Interviewer: The starting design is an antibody Fv against the alpha subunit of Enterococcus phenylalanyl-tRNA synthetase, possibly just one domain of it.

Target: MGEEYIKKIYFIEETQNIEGSYVEVKTLFVYEDKEKAFLTFQNLSKKRTPFFGLILSEYKIKASESYFYQLLKRWAHLPADFYRTMTILNYQTLAEIKM

Starting design: VH: EVQLVESGGGLVQPGGSLRLSCAASGFTFSDYYIHWVRQAPGKGLEWVAVVRVISDRKNYADSVKGRFTISADTSKNTAYLQMNSLRAEDTAVYYCSRSGANNNNRLDYWGQGTLVTVSS VL: DIQMTQSPSSLSASVGDRVTITCRASQDNSNLLAWYQQKPGKAPKLLIYSADTLQSGVPSRFSGSRSGTDFTLTISSLQPEDFATYYCQQHHVRRIRWTFGQGTKVEIK

Modelled complex:
């Protein structure tokens, strides 16, 4: 089981709404730094098309160092179900733009 | 005091339509998700639909997708479930509930429910 | 989608007994699982959220825990008012979907 730590992690995710249903969530960026996450979200919101929405989420999680490395450095290569294994202590939506 | 009050249930024939209402009070409506959860007679709970009030993001259970539409009206602090093409298996007590921005698995307040009966 | 399987489907126990109800997810998922109590003719009532956090106003005899894909609700000393059906409910992270288990009916005696 390796040693576990607590960190706040920031996700910027793309959303789509097809036929009135929330269809898909795609991870665009994962950050440890809250201010970098907000800056990236603001920049994306200026470039976004009417085709999809954006969510910026804060997660307080508990995990091994290896798990944090995967999230922070390898997130673009992780399978979709990897994110379902997070041990979440708290989470909230910090910002959202709908389509 | 947080309250959720459902209304609009009744008897309807198969293929018919009904609109349920969920009137909210005692909290900031736009900060929440509103859910519909149903329970057929003698059966368990089934999650049906959700809307994030401020952004109008929605999702549905596969069993109702294409037939039901959830919505929220912030000027009336009320969520709705428009049910079309009703079937006998849609017969249930329909509850509304809320979940907060901080924790979406926490359906902390529920209405009393409204009965929908779909029968010839 | 993730299936939530509760066990047992029903049980009978005496006042004062320790009762354990299990909910198993068909796949690994987060700790965003809640437990609800429902008495006949009433709306469900939230007991536990985030697997192990007690909702305000819920008696301390209720507790929740997680081991892998197994989530457990424990009633340390069953009381007469605990006759009810209990449901687990999983929230799917990054998808705005919720899934209930099929329920466990607890009968006193």
């Amino acid at each position: 089981m390796g040693e576990e730590y607590i960190k706040k992690i920031y996700f910027i995710e793309e959303t789509q709404n097809i036929e009135g249903s929330y269809v898909e969530v795609k991870t665009l960026f994962v950050y440890e730094d809250k201010e970098k996450a907000f800056l990236t979200f603001q920049n994306l919101s200026k470039k976004r098309t009417p085709f999809f929405g954006l969510i910026l989420s804060e997660y307080k999680i508990k995990a091994s160092e290896s798990y944090f490395y995967q999230l922070l450095k390898r997130w673009a290569h992780l399978p979709a179900d990897f994110y379902r294994t997070m041990t979440i202590l708290n989470y909230q939506t910090l910002a959202e733009i709908k389509m | 005091e947080v309250q959720l009050v459902e209304s609009g249930g009744g008897l309807v024939q198969p293929g018919g339509s009904l609109r349920l209402s969920c009137a909210a009070s005692g909290f900031t409506f736009s900060d929440y998700y509103i859910h519909w959860v149903r329970q057929a007679p003698g059966k368990g709970l089934e999650w049906v639909a959700v809307v994030r009030v401020i952004s109008d993001r929605k999702n549905y259970a596969d069993s109702v997708k294409g037939r039901f539409t959830i919505s929220a009206d912030t000027s009336k602090n009320t969520a709705y479930l428009q049910m079309n093409s009703l079937r006998a298996e849609d017969t249930a007590v329909y509850y509304c509930s809320r979940s907060g921005a901080n924790n979406n698995n926490r359906l902390d307040y529920w209405g009393q429910g409204t009965l929908v009966t779909v029968s010839s | 989608d993730i299936q939530m399987t509760q066990s047992p489907s029903s049980l009978s126990a005496s006042v004062g007994d320790r009762v354990t109800i299990t909910c198993r997810a068909s796949q690994d998922n987060s700790n965003l699982l809640a437990w609800y109590q429902q008495k006949p003719g009433k709306a469900p009532k939230l007991l536990i959220y985030s697997a192990d956090t007690l909702q305000s106003g819920v008696p301390s005899r209720f507790s929740g825990s997680r081991s892998g894909t197994d989530f457990t609700l424990t009633i340390s000393s069953l009381q007469p008012e605990d006759f009810a059906t209990y449901y687990c409910q999983q929230h799917h992270v990054r998808r705005i979907r919720w899934t209930f288990g099929q329920g466990t009916k607890v009968e006193i005696k």

Numbering is sequential along each chain. HC and LC mark the binder's heavy and light chains, and unmarked residues are the target's. How does it sit?

Designer: All structures and binding changes here are computed, not measured. HC Arg52, Ser55 and Arg57 converge on target Glu96, while HC Asn104 meets Tyr91. The LC loops cover Arg84 and Ile88 and reach Glu13. This design is our initial reference.

Interviewer: LC Arg94 forms a salt bridge with Glu13, hydrogen-bonds to Thr27 and lies against Val25 and Tyr83. Is complex formation predicted to be favoured or disfavoured by LC R94S?

Designer: Disfavoured. The mutant has no reliable placement. Serine probably lacks the reach and charge to engage Glu13.

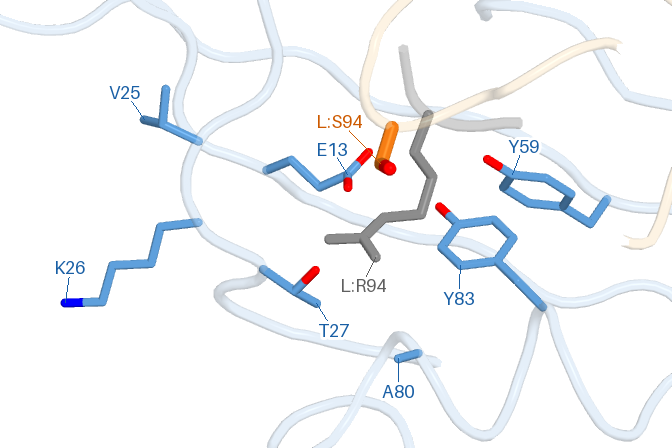
LC R94S near target Glu13, Thr27 and Tyr83, with the old side chain gray, the new one orange and target residues blue. In every panel, a dashed line is a polar contact in that particular model; the text goes by what most predictions agree on, which may be fewer bonds.

Interviewer: LC Asn29 only grazes Arg84 and Thr85. In which direction does LC N29I push predicted binding?

Designer: Downward, and the docking becomes uncertain. Such faint contacts explain little, though a branched side chain might disturb the loop.

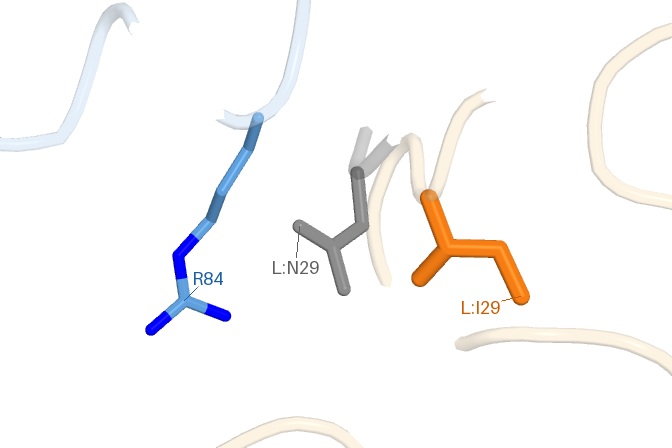
LC N29I beside target Arg84.

Interviewer: HC Asn59 brushes Ser21 and Tyr22, HC Asn102 skims Asn90 through Gln92, and LC Arg94 pairs with Glu13. Should I expect HC N59Y/HC N102A/LC R94K to leave binding intact, or change it?

Designer: Expect a change for the worse. No dependable complex emerges, and the three substitutions cannot be judged separately.

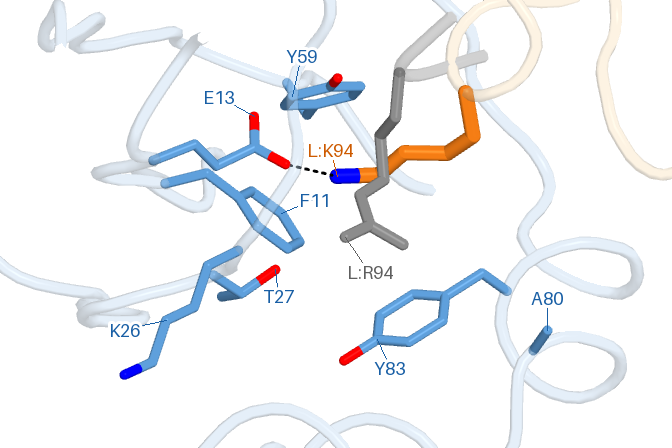
LC R94K among target Glu13, Thr27, Tyr59 and Tyr83.

Interviewer: HC Arg57 bridges to Glu96 and rests against Thr15, Tyr22 and Ile55. Say we engineered in HC R57S. Gain, loss, or no real change?

Designer: A predicted loss, with the pose unresolved. Arginine offers both a long packing surface and a positive tip, and serine presumably replaces neither.

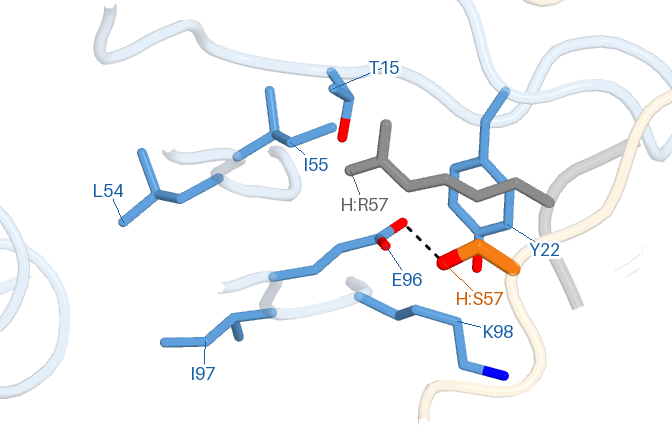
HC R57S with target Thr15, Tyr22, Ile55 and Glu96.

Interviewer: HC Arg52 contacts Thr93 and pairs with Glu96. HC Ala101 sits at the fringe of Tyr91 through Thr93, and LC Asn29 at that of Arg84 and Thr85. Say whether HC R52S/HC A101N/LC N29L raises predicted binding.

Designer: It doesn't; it lowers it, leaving no trustworthy pose. Removing the salt bridge is a plausible cause, but the other substitutions may contribute.

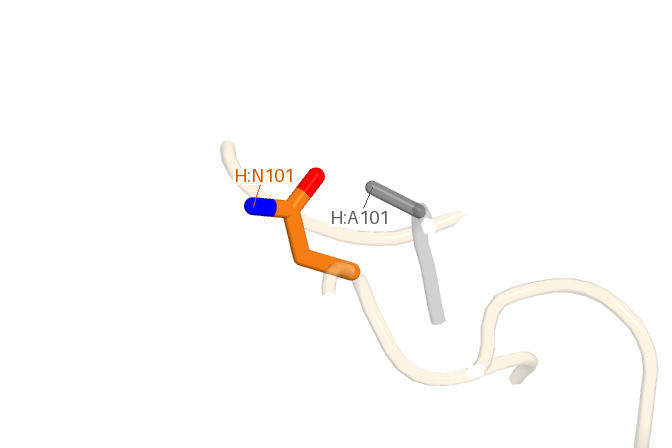
HC A101N laid onto the reference pose, with no target residue close enough to draw.

Interviewer: HC Arg52 and Arg57 share Glu96, and LC Asp28 lightly touches Arg84 and Thr85. Up, down, or flat: modelled binding after HC R52H/HC R57S/LC D28N?

Designer: Down, with no clear docking. HC R57S already hurts alone, and here Glu96 loses both arginine partners, which likely matters.

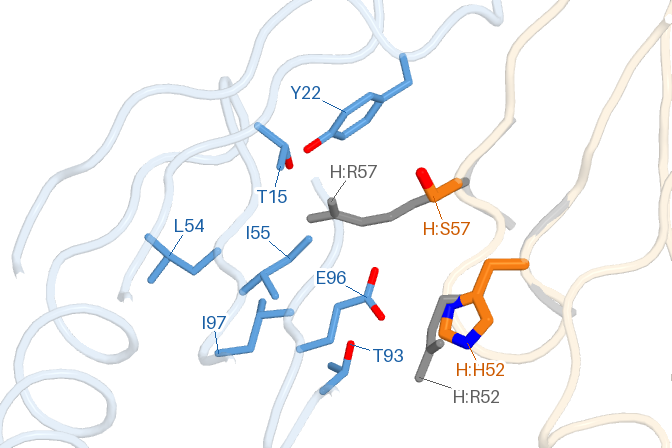
HC R52H/R57S laid onto the reference pose, near target Tyr22, Thr93 and Glu96.

Interviewer: Again take HC Arg57, lying across Tyr22 and paired with Glu96. Does the model favour complex formation with HC R57V?

Designer: It disfavours it and cannot place the mutant firmly. Neither small polar serine nor hydrophobic valine serves here, suggesting a need for length, charge or both.

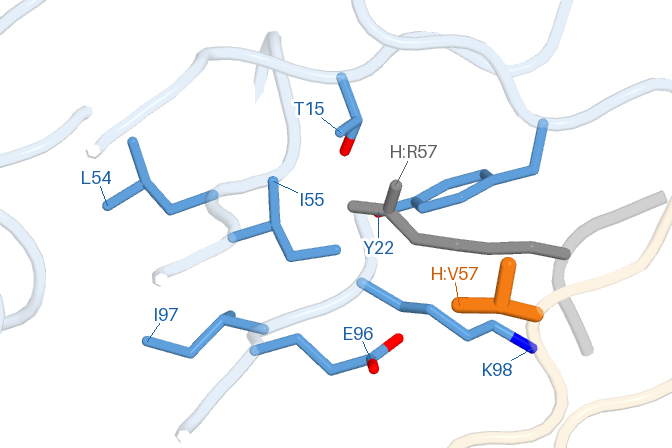
HC R57V with target Thr15, Tyr22, Ile55 and Glu96.

Interviewer: LC Ser30 makes a backbone-to-backbone hydrogen bond with Arg84. HC Asn105 just reaches Tyr91, and LC Arg95 just reaches Tyr22. Which way does HC N105Q/LC S30D/LC R95A push computed binding?

Designer: Downward, and the arrangement is uncertain. Aspartate could in principle keep that backbone bond, so the contacts identify no culprit.

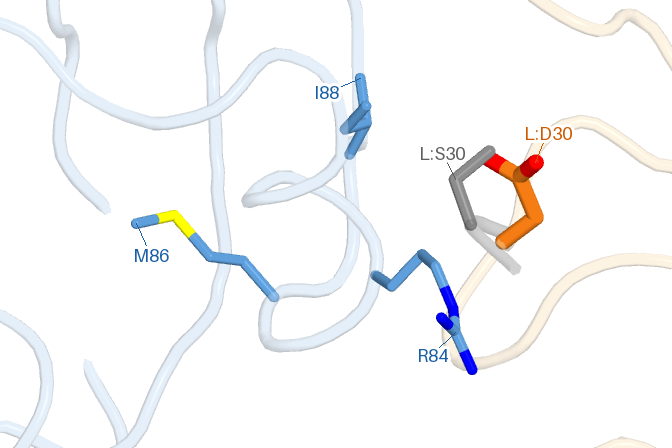
LC S30D near target Arg84, Met86 and Ile88.

Interviewer: Back to LC Asn29, at the edge of Arg84 and Thr85. Should I expect LC N29M to preserve binding or change it?

Designer: Change it, greatly for the better in the prediction, and this becomes the reference. Yet methionine still only grazes those residues. Elsewhere, HC Arg57 leaves Ile55 and hydrogen-bonds to Thr93, HC Asn59 bonds to the Tyr22 backbone, and HC Tyr60 meets Gly20. Perhaps a flexible, unbranched chain settles the loop where isoleucine cannot, but local contacts don't explain the gain.

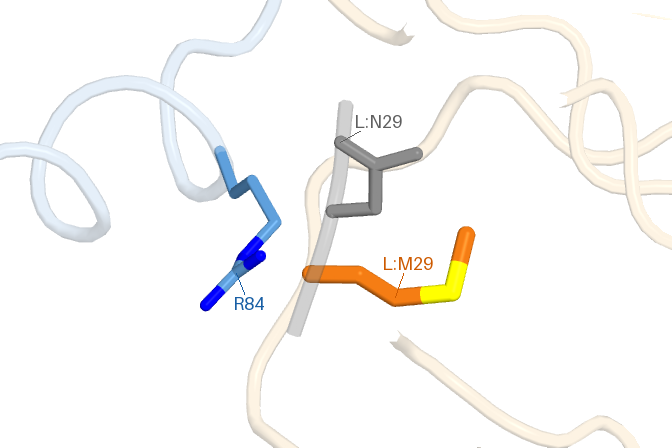
LC N29M beside target Arg84.

Interviewer: In this reference, LC Arg94 pairs with Glu13 and leans on Tyr59 and Tyr83. Say we introduced LC R94K alone. Gain, loss, or no real change?

Designer: A predicted gain, so it is carried forward. Lysine keeps only the Tyr83 contact. HC Arg57 gains a hydrogen bond to Tyr22, which LC Ile96 now touches, while HC Asn105 loses one to Tyr91. A slimmer cation may let the loop seat better. The earlier triple mutant's loss may therefore reflect its other substitutions or the absence of LC Met29.

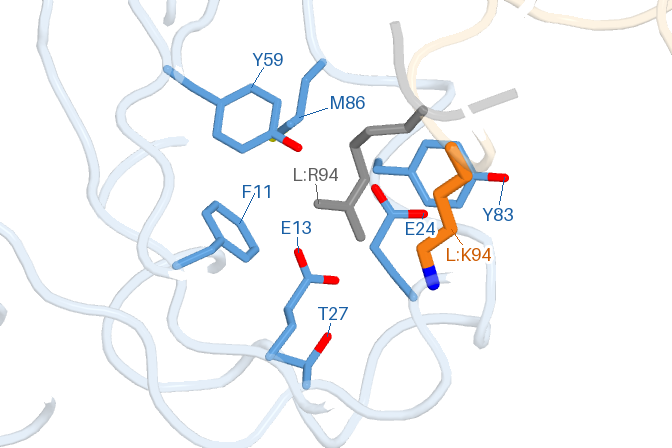
LC R94K among target Glu13, Glu24, Tyr59 and Tyr83.

Interviewer: HC Ala101 has only glancing contact with Tyr91 and Gln92. Say whether HC A101G raises modelled binding.

Designer: It doesn't; it lowers it. The contacts look the same, so any reason is tentative, but glycine may loosen the loop.

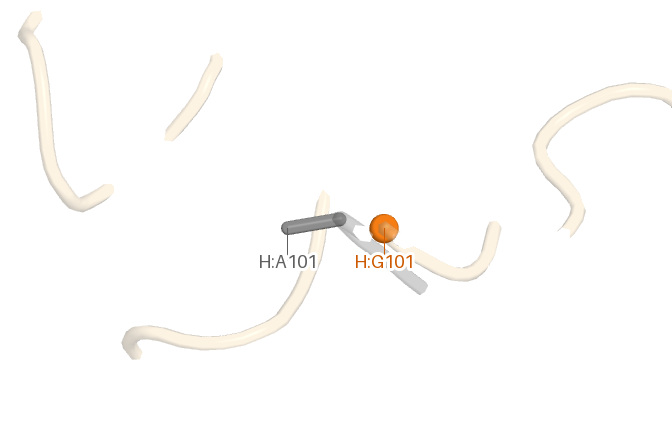
HC A101G, with no target residue close enough to draw.

Interviewer: LC Arg95 now hydrogen-bonds to Glu24 through its own backbone. Up, down, or flat: predicted binding after LC R95I?

Designer: Down. Isoleucine lies against Arg84 instead. LC His92 and Lys94 gain polar contacts, but HC Arg57 loses its Tyr22 bond and LC Asn31 leaves Thr87. A branched hydrophobe may redirect the loop at a cost to the wider fit.

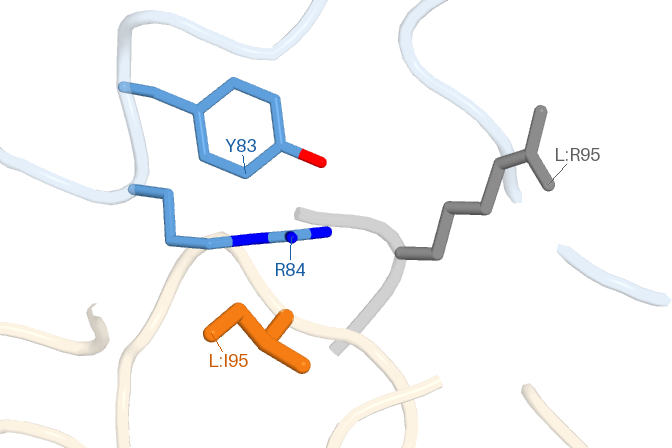
LC R95I near target Tyr83 and Arg84, with the old binder laid onto the new pose.

Interviewer: HC Ala101 skims Tyr91 and Gln92, LC Arg95 bonds to Glu24, and LC Ile96 touches Tyr22. Is the predicted complex favoured or disfavoured by HC A101E/LC R95N/LC I96L?

Designer: Favoured, and all three enter the reference. HC Glu101 lies along Tyr91 through Thr93, hydrogen-bonding to Thr93's side chain and backbone. LC Asn95 keeps the Glu24 bond, adds one to that residue's backbone and contacts Val23. LC Leu96 stays on Tyr22. HC Arg57 trades Thr93 for the Ile97 backbone, and HC Lys58 loses its Tyr22 bond. Polar groups matching exposed strand edges probably help, though no substitution earns the credit alone.

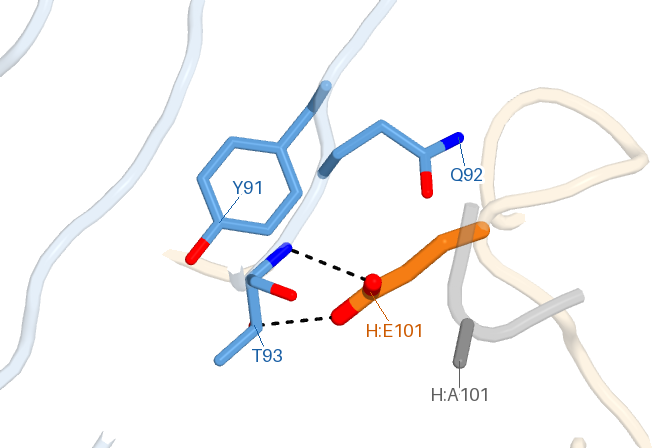
HC A101E with target Tyr91, Gln92 and Thr93.

Interviewer: HC Arg52 still contacts Thr93 and pairs with Glu96. In which direction does HC R52H alone push predicted binding?

Designer: Downward. Histidine makes no lasting target contact, and HC Ser55 also loses its hydrogen bond to Glu96. Being shorter and mostly neutral, histidine probably cannot anchor that carboxylate.

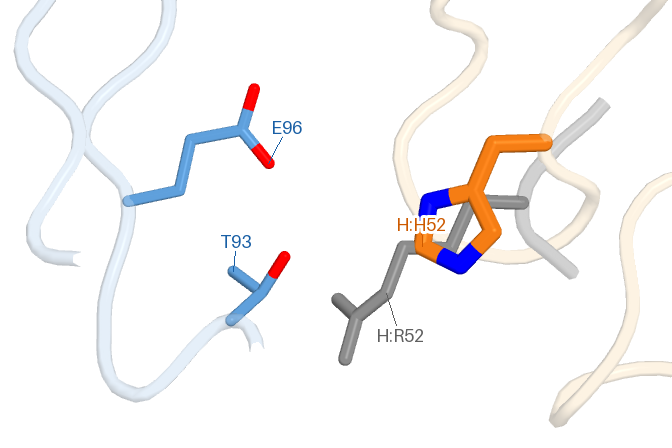
HC R52H with target Thr93 and Glu96.

Interviewer: LC Met29 remains marginal to Arg84 and Thr85. Should I expect LC M29H to leave binding intact?

Designer: Expect it to worsen. The pose shifts, and histidine brushes Arg84 and Met86 through Ile88. HC Arg57 and Asn59 lose their bonds to the target backbone, though other bonds form. This position seems to influence how the whole Fv sits.

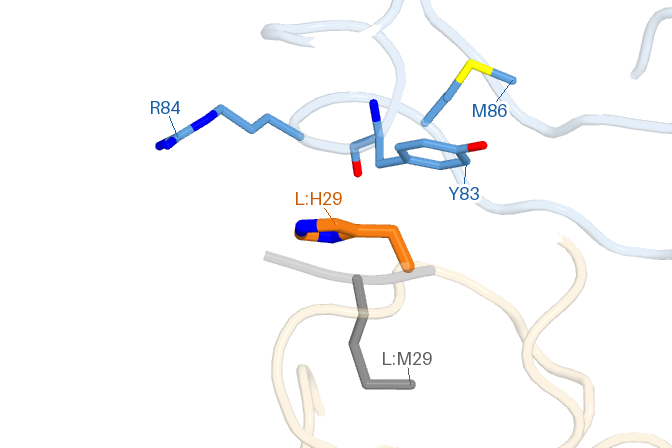
LC M29H near target Tyr83, Arg84 and Met86.

Interviewer: HC Glu101 holds Thr93, HC Asn104 bonds to the Leu89 backbone, and HC Asn105 grazes Tyr91. Say we built HC E101W/N104Y/N105D. Gain, loss, or no real change?

Designer: A large predicted loss, without a credible pose. Two bulky aromatics could crowd the strand and disrupt its hydrogen bonds, but the individual effects are unknown.

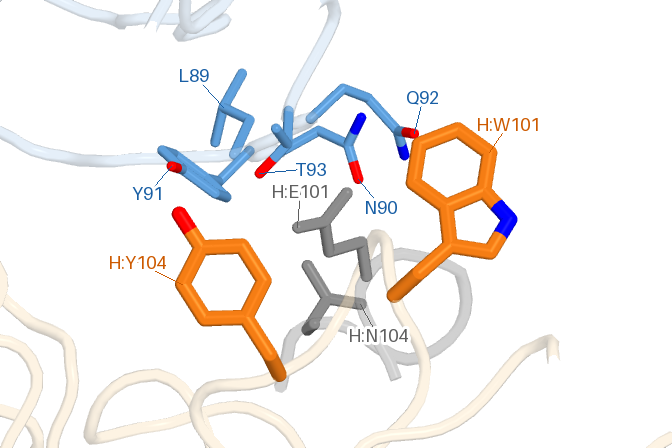
HC E101W/N104Y laid onto the reference pose, along target Leu89 through Thr93.

Interviewer: LC Asn31 nestles against Thr87 and Ile88 and hydrogen-bonds to the Ile88 backbone. Say whether LC N31D raises computed binding.

Designer: It doesn't; it lowers it sharply, and no firm pose remains. Aspartate has nearly the same shape, so the likely problem is replacing a hydrogen-bond donor with a negative charge beside the backbone.

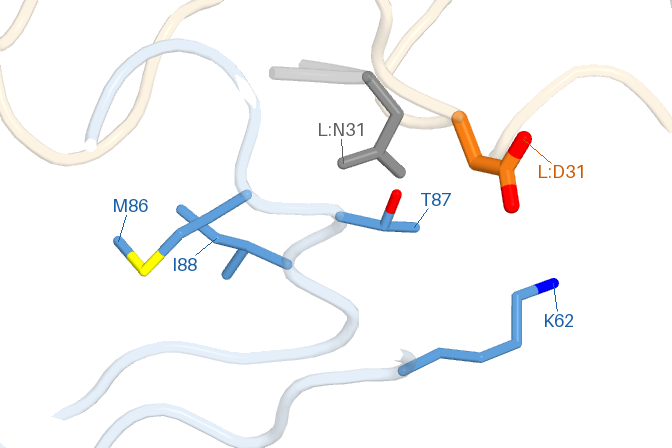
LC N31D with target Lys62, Met86, Thr87 and Ile88.

Interviewer: LC Leu96 rests on Tyr22. Up, down, or flat: predicted binding after LC L96V?

Designer: About flat, so leucine stays. Valine has no persistent target contact, and HC contacts reshuffle. That patch of packing appears dispensable.

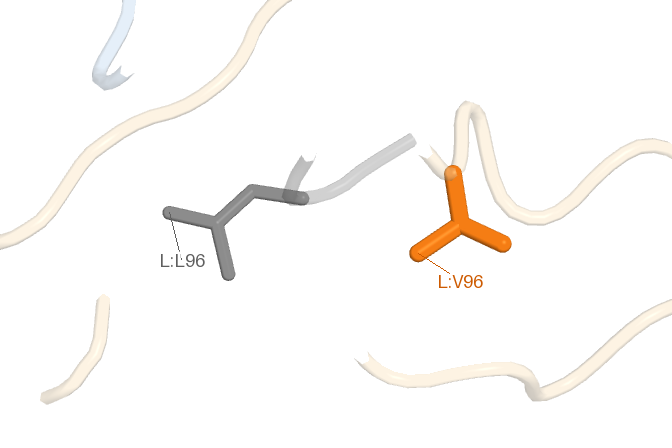
LC L96V, with the old binder laid onto the new pose and no target residue close enough to draw.

Interviewer: Which design comes out best overall?

Designer: The one carrying HC A101E and LC N29M/R94K/R95N/I96L. Its modelled interface is confident, and its predicted binding far exceeds the starting design's.

Final design: VH: EVQLVESGGGLVQPGGSLRLSCAASGFTFSDYYIHWVRQAPGKGLEWVAVVRVISDRKNYADSVKGRFTISADTSKNTAYLQMNSLRAEDTAVYYCSRSGENNNNRLDYWGQGTLVTVSS VL: DIQMTQSPSSLSASVGDRVTITCRASQDMSNLLAWYQQKPGKAPKLLIYSADTLQSGVPSRFSGSRSGTDFTLTISSLQPEDFATYYCQQHHVKNLRWTFGQGTKVEIK

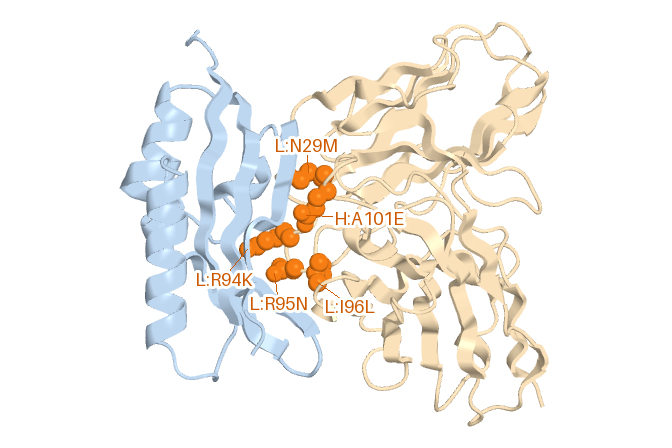
The whole final complex, with the target pale blue, the binder pale orange and side chains that differ from the start as orange spheres.

Interviewer: What does this target want from a binder?

Designer: The predictions favour long cations at its acidic sites: HC Arg52 and Arg57 at Glu96, and LC Lys94, which in the final model bridges Glu13 and Glu24 while lying against Tyr83. They favour polar partners for exposed backbone, most clearly LC Asn31 at Ile88. HC Glu101 at Thr93 and LC Asn95 at Glu24 fit that pattern, though their support comes from a combined mutant. LC position 29 prefers methionine despite scant contact, while LC position 96 accepts leucine or valine.

They argue against shortening those cations, and against aspartate at LC 31, isoleucine or histidine at LC 29, isoleucine at LC 95 and glycine at HC 101. Less certainly, they also disfavour bulky aromatics facing the strand from Leu89 to Thr93.